A loop tyrosine, with a proline two residues along, marks the site where an antibody Fv meets its target, a DNA-binding protein. Nothing here has been measured in the lab; the structures and all changes in binding are computed predictions.

Target sequence: MDDIFKKLSDWIREQIESVTNDIVRLKTEELNATLWTREEVCNKMNLSPTTFDNYYRYDPTFPKELPAKRWKKAEVLAWLNGNY

Starting Fv: VH: EVQLQESGPSLVKPSQTLSLTCSVTGDSVTSNSWSWIRKFPGNKLEYMGYITRNGSTTYHPSLKSRISITRDTSKNQYYLQLNSVTTEDTATYYCARLDGEYWGQGTSVTVSS VL: DIVLTQSPATLSVTPGDSVSLSCRASQSVDGGLHWYQQKSHESPRLLIKYATILMSGIPSRFSGSGSGTDFTLSINSVETEDFGMYFCQQLWDQPLTFGGGTKLEIK

This is the structural model for those sequences.
Amino acid sequence: MDDIFKKLSDWIREQIESVTNDIVRLKTEELNATLWTREEVCNKMNLSPTTFDNYYRYDPTFPKELPAKRWKKAEVLAWLNGNY
Amino acid sequence: EVQLQESGPSLVKPSQTLSLTCSVTGDSVTSNSWSWIRKFPGNKLEYMGYITRNGSTTYHPSLKSRISITRDTSKNQYYLQLNSVTTEDTATYYCARLDGEYWGQGTSVTVSS
Amino acid sequence: DIVLTQSPATLSVTPGDSVSLSCRASQSVDGGLHWYQQKSHESPRLLIKYATILMSGIPSRFSGSGSGTDFTLSINSVETEDFGMYFCQQLWDQPLTFGGGTKLEIK
């Protein structure tokens, strides 16, 4: 009796974990595909463009600027969360 | 006020490990990013690497196989280890905050038999 | 590696002269460039961050200009305490690199 309930419980947990992993993967792919403009980065950081350029843009720990003045959204968010 | 002070040996034999300490006062080693920079005879400066607020490290590619930068938050210090030194590693070594505003006085290290 | 070429290698001037020191990058560093002064037996001192921003406590006779590949440090009316070495440093791309320096000396 306990074995059958445990098997069902394990199966339910595996299904929830699978769906959770799929959701995390899809959200991660969406985040990684998004590039921000300078204005979008400044808006997220609540900074003027001048302040961003004077204090953050050229900081070696800040996410690398990509061509056409773009930044990876995922990297900016990680930097803001203290991963720098 | 922020102050940095290098300490360590002034003479190291070839093939040994150079170990230097930077003692930080007036700031926390976890609140900023911290660098090691060296100046060779002849006034050439080399940016060796740095450790960031979260403990990640970035090293000069030519040194990557033999450099290590670490820190001790309880002592408010960070460290340089440079393995397998040669006479070409003879230089004045500086610790500095990554933003370049604060530097230690520098410590002269000679690598010689 | 981004190479920073400083010119001239040596600049001999009389106090009161105005001078310009050049730093040229082998590829664009946008605004990611610092200027340092280093006097004999001293540590480098940050004068100008990010090409144009004068650091607190640095005399206003110092100024920085330029973007991309061509950068200039200007000293208006050189004073005797200004003699020494000047280095530029780029922060745009790894590895971080320094220029070879300009020696400012009394004529």

Binder residues carry H: or L: for the heavy or light chain, target residues have no prefix, and numbering runs sequentially along each chain. At the start, L:D30, L:G31, L:Y50 and L:W92 surround that tyrosine, Y58, while H:L98, L:L91 and L:L96 rest against the proline, P60.

## Design 1: H:S33A

What does H:S33A do to predicted affinity for the target?

It leaves it about the same, so the starting Fv remains the current lead. Serine and alanine both merely graze T61 from this CDR-H1 position, which suggests that the hydroxyl contributes little.

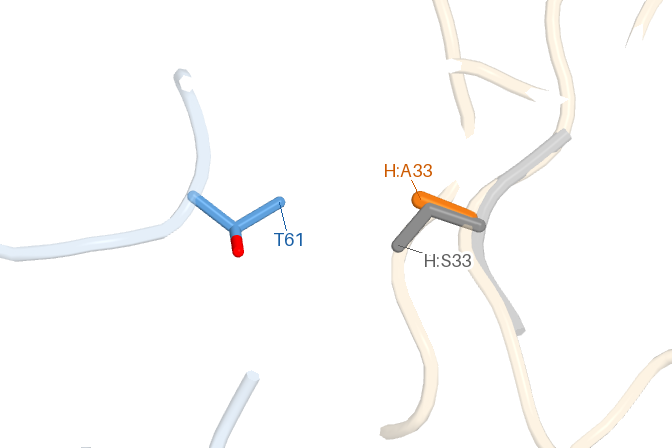
H:S33A beside T61, with the old side chain gray, the new one orange and the target blue. Throughout, dashed lines are the polar contacts of just the one model drawn; the text counts only contacts that most of the models share.

## Design 2: L:G31P

In predicted binding, is L:G31P an improvement or a regression from the current lead?

It is a regression. In CDR-L1, the backbone of L:G31 hydrogen-bonds to Y58. Proline lacks an amide hydrogen and restricts the backbone, so it may disturb that bond, although the variant cannot be placed reliably enough to tell.

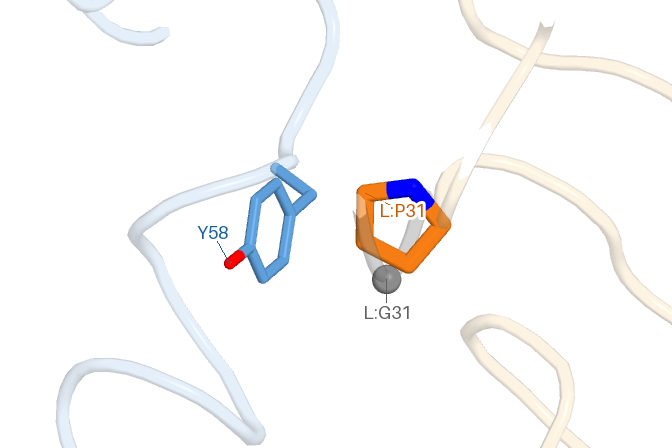
L:G31P beside Y58.

## Design 3: L:D30E/L:L96F

True or false: L:D30E/L:L96F is predicted to bind less tightly than the current lead.

True, it is expected to bind less tightly. L:D30 forms a salt bridge with R57 and a hydrogen bond to Y58, whereas the longer glutamate keeps only the packing against Y58. In CDR-L3, L:F96 meets P60 as leucine does. Elsewhere, L:Y50 gains contact with D59, but L:G31 loses its bond to Y58 and H:N54 its packing against N83. The lost polar contacts are a plausible cause, though neither mutation is tested alone.

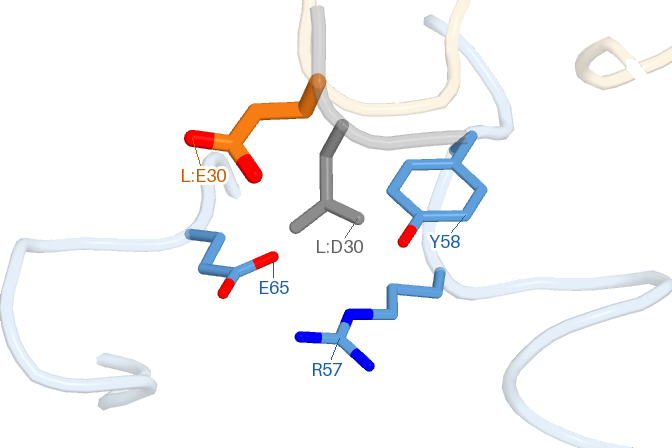
L:D30E with R57, Y58 and E65.

## Design 4: H:T52K/L:G31K

How does H:T52K/L:G31K affect modelled affinity?

It raises it, and this design becomes the current lead. In CDR-H2, H:T52 only brushes T61 and Y84, while lysine lies against T61. L:K31 trades glycine's backbone hydrogen bond for packing against Y58, and L:D30 loses its salt bridge to R57. Lysine's long hydrocarbon stem may supply useful reach at either position, but the credit cannot be divided.

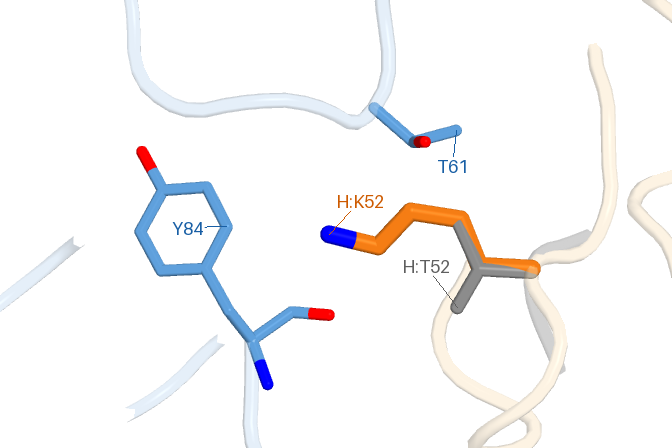
H:T52K with T61 and Y84.

## Design 5: H:Y50G/L:L91F

Is H:Y50G/L:L91F a step forward or back in computed binding?

It is a large step back. In the current lead, H:Y50 lightly touches P60 and T61, and L:L91 sits against P60. The variant has no dependable pose. Removing one ring may leave a hollow near the proline, while adding another may crowd it.

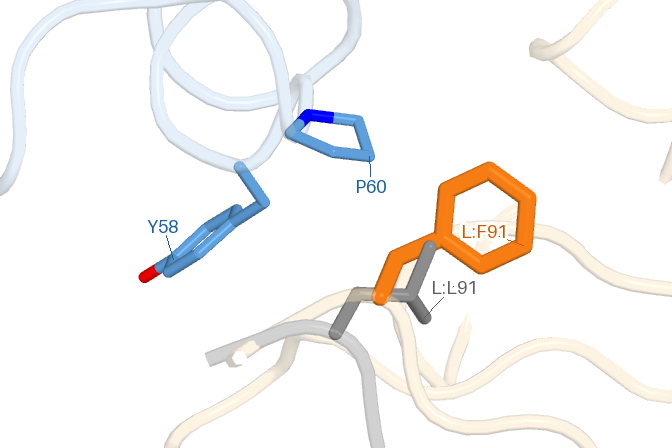
L:L91F with Y58 and P60.

## Design 6: L:K49R/L:I53L

True or false: L:K49R/L:I53L has weaker predicted binding than the current lead.

False; the two come out roughly equal, and the lead stays. Arginine preserves the hydrogen bond from framework residue L:K49 to the backbone of target N54 and adds contact with Y55. In CDR-L2, leucine leans on N54 as isoleucine does. Both mutations conserve the chemistry, which may explain the small effect.

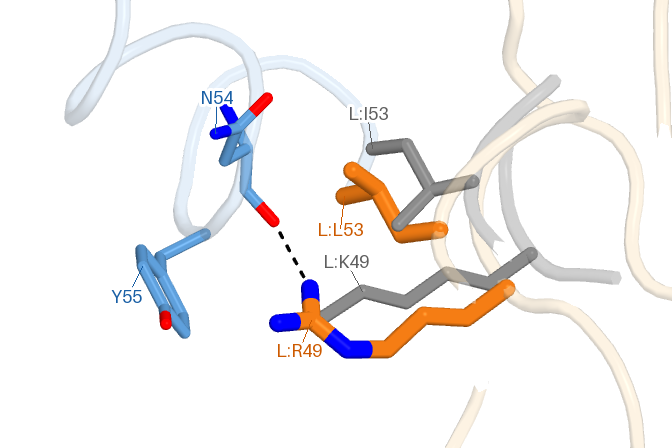
L:K49R/L:I53L with target N54 and Y55.

## Design 7: L:K31E/L:K49M

What happens to predicted affinity with L:K31E/L:K49M?

It falls sharply. L:K31 rests on Y58 and L:K49 bonds to the backbone of target N54, but where their replacements sit is uncertain. Methionine's side chain cannot donate that bond, and glutamate adds negative charge beside L:D30, already near the acidic E65. Either could contribute.

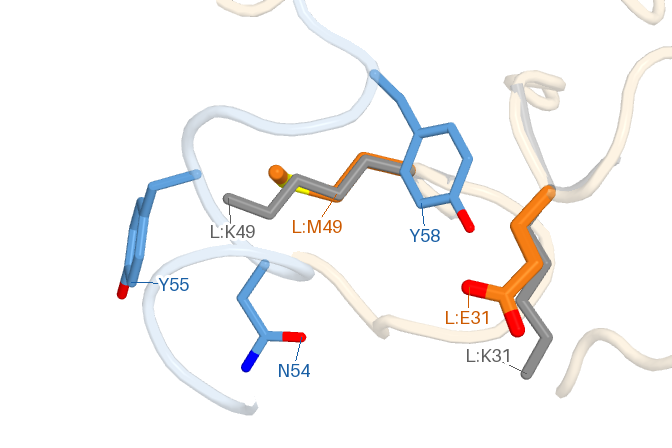
L:K31E/L:K49M laid onto the earlier design's pose, with target N54, Y55 and Y58.

## Design 8: H:N54I/H:L98R

For modelled binding, is H:N54I/H:L98R an improvement or a regression?

It is a large regression. In the current lead, H:N54 hydrogen-bonds to the Y84 backbone, and H:L98 in CDR-H3 skims D59, P60 and T61. No trustworthy pose emerges for the variant. Isoleucine gives up a polar amide, and arginine may be too long and too charged for the space by P60.

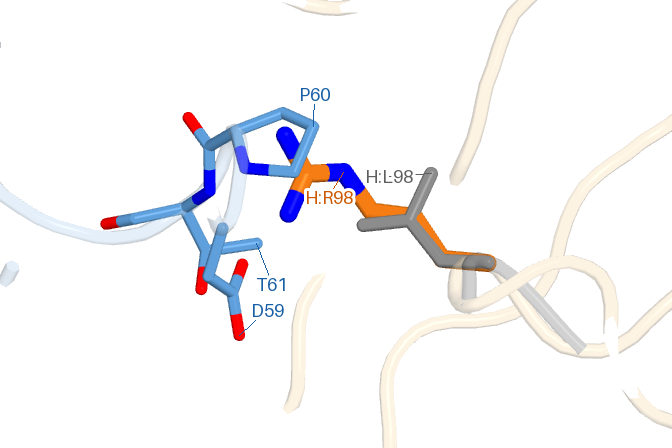
H:L98R laid onto the earlier design's pose, with D59, P60 and T61.

## Design 9: L:D30F

True or false: L:D30F is expected to bind less tightly than the current lead.

True, its predicted binding is weaker. Phenylalanine still lies against Y58 and removes the like charge near E65, and H:N54 gains a bond to the N83 backbone. However, aspartate's hydrogen bond to Y58 disappears. Glutamate loses it too in design 3, suggesting that this bond matters more than extra bulk.

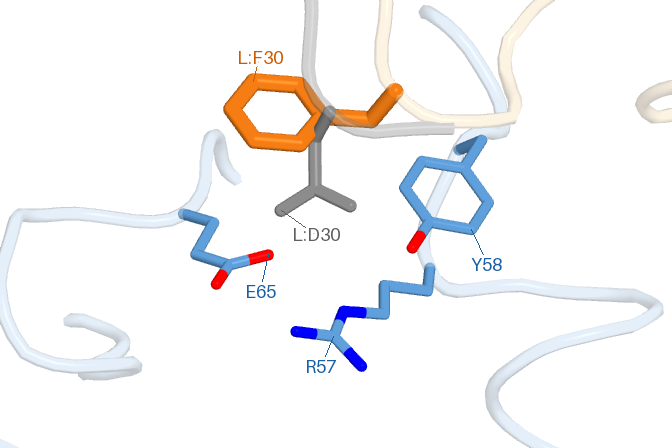
L:D30F with R57, Y58 and E65.

## Design 10: H:L98V/H:E101A

What does H:L98V/H:E101A do to computed affinity?

It raises it, and both CDR-H3 mutations join the current lead. Valine settles against P60, which leucine only skims, and H:Y50 now presses on T61. Neither H:E101 nor H:A101 makes lasting contact with the target. A compact, branched side chain may fit the proline better, although an indirect benefit from removing glutamate is also possible.

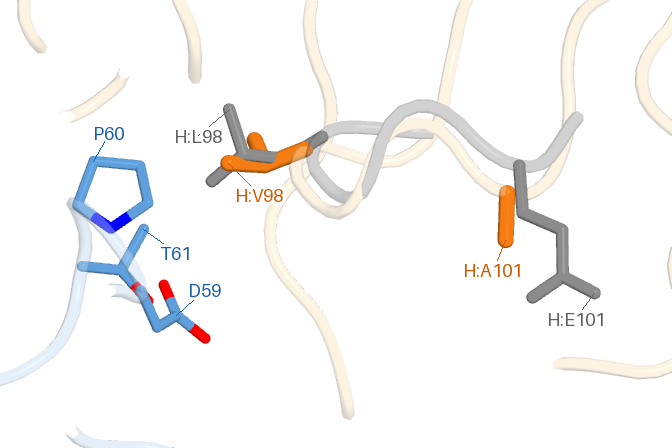
H:L98V/H:E101A with D59, P60 and T61.

## Design 11: L:G32F/L:I53F

Does L:G32F/L:I53F improve on the current lead's predicted binding or fall behind it?

It falls far behind. L:G32 just reaches Y58 and L:I53 rests on target N54, while neither phenylalanine can be positioned with confidence. A ring replacing glycine could crowd Y58 or reshape CDR-L1, but the pairing leaves the cause open.

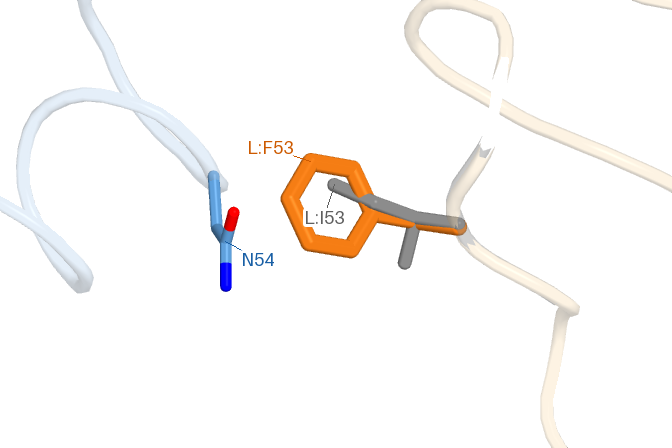
L:I53F laid onto the earlier design's pose, with target N54.

## Design 12: L:I53Y/L:D93L

True or false: L:I53Y/L:D93L weakens modelled binding relative to the current lead.

False; it performs on par and is not carried forward. Tyrosine keeps the contact with target N54 and adds packing and a hydrogen bond to Y55, which L:Y50 now also meets. L:D93 and L:L93 both hardly reach K64. The contacts do not explain why these additions bring no gain. Since a ring is tolerated here, L:G32F looks the likelier problem in design 11.

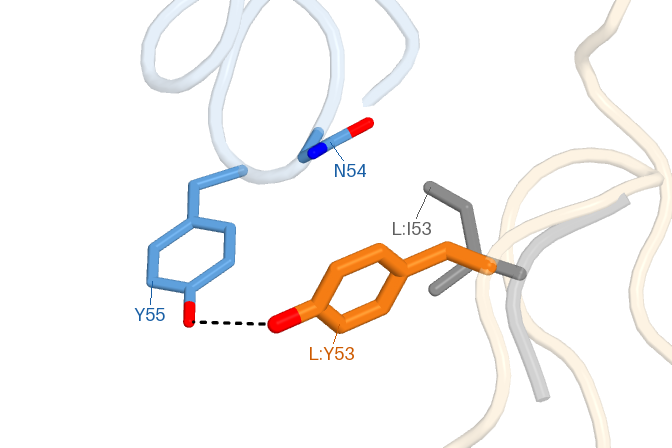
L:I53Y with target N54 and Y55.

## Design 13: H:N54L

How does predicted affinity respond to H:N54L?

It drops. In the current lead, H:N54 lies against N83 and hydrogen-bonds to its backbone. Leucine touches both G82 and N83, but its side chain cannot form that bond. This end of the target appears to prefer a polar partner, which is also consistent with design 8.

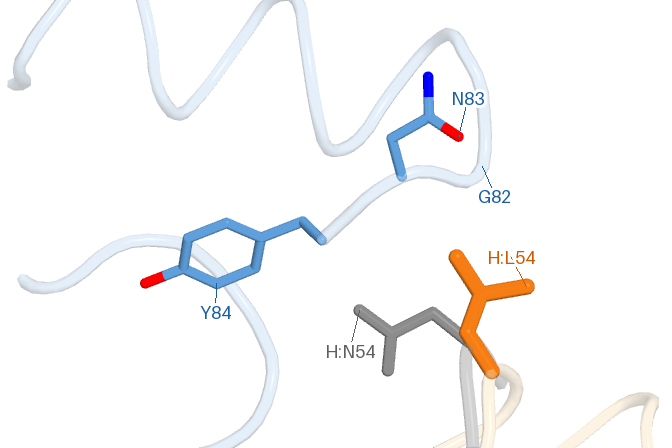
H:N54L with G82, N83 and Y84.

## Design 14: H:S33Y/H:Y50K

Is H:S33Y/H:Y50K a gain or a loss in computed binding?

It is a loss. H:Y33 packs against T61 and Y84 and bonds to their backbones, while H:R53 gains contact with G82, and L:Y50 with Y55 and D59. Against that, H:K50 gives up tyrosine's hold on T61 and only grazes P60. H:K52 also loses its packing with T61, H:R53 its packing with W79, and L:K49 its bond to target N54. The new contacts apparently fail to make up for those displaced.

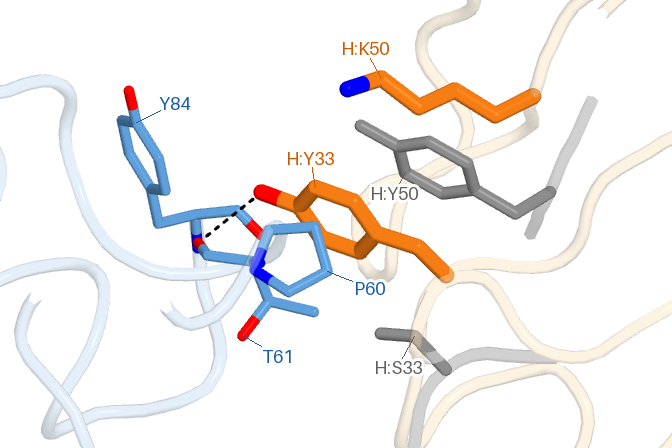
H:S33Y/H:Y50K with P60, T61 and Y84.

## Design 15: L:Y50V

True or false: L:Y50V is predicted to bind less tightly than the current lead.

False; it is predicted to bind more tightly and takes the lead. The CDR-L2 tyrosine contacts target N54 and Y58 and hydrogen-bonds to the D59 backbone, whereas valine keeps only the Y58 contact. The contacts alone do not explain the gain, though a smaller side chain may let the surfaces fit more easily.

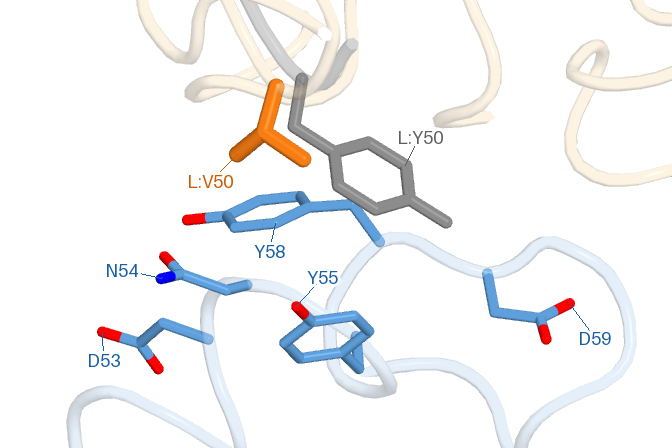
L:Y50V with target D53, N54, Y55, Y58 and D59.

## What the target wants

The best design overall is design 15, which carries H:T52K/H:L98V/H:E101A/L:G31K/L:Y50V. Its predicted binding is far better than that of the starting Fv, and its interface is modelled with moderate confidence.

Final Fv: VH: EVQLQESGPSLVKPSQTLSLTCSVTGDSVTSNSWSWIRKFPGNKLEYMGYIKRNGSTTYHPSLKSRISITRDTSKNQYYLQLNSVTTEDTATYYCARVDGAYWGQGTSVTVSS VL: DIVLTQSPATLSVTPGDSVSLSCRASQSVDKGLHWYQQKSHESPRLLIKVATILMSGIPSRFSGSGSGTDFTLSINSVETEDFGMYFCQQLWDQPLTFGGGTKLEIK

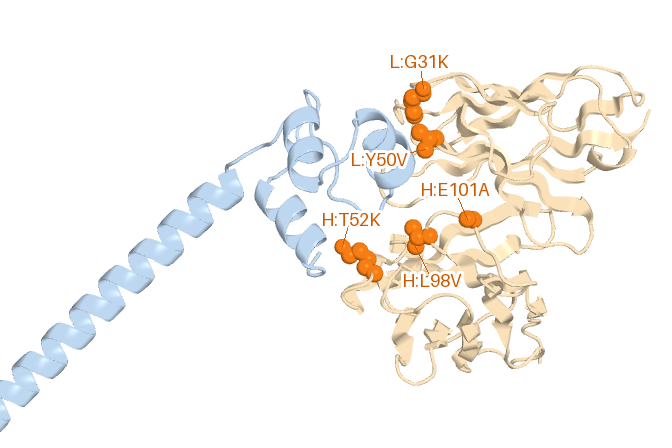
The whole final complex, with the target pale blue, the binder pale orange and the side chains that differ from the start as orange spheres.

The predictions favor close packing around Y58, P60 and T61. Y58 is surrounded by L:K31, a compact L:V50 and the aromatic L:W92, with the short, polar L:D30 supplying a hydrogen bond. P60 takes aliphatic side chains at H:V98, L:L91 and L:L96, and T61 meets the ring of H:Y50 and the long H:K52. Several of these preferences rest on paired mutations, and L:W92 is never varied.

Around this core, the favored design keeps polar partners for the target's backbone: H:N54 at N83 or Y84, H:R53 at W79, and L:K49 at N54. L:D93 pairs with K64 in the final model, though it appears replaceable in an earlier lead, as does L:I53.

The predictions disfavor proline at L:31 and hydrophobic replacements for L:D30 or H:N54. With less certainty, they also warn against removing the ring of H:Y50, adding bulk at L:32 or L:91, and placing an acid at L:31, methionine at L:49 or arginine at H:98. Extra contacts alone do not reliably improve predicted binding to this target.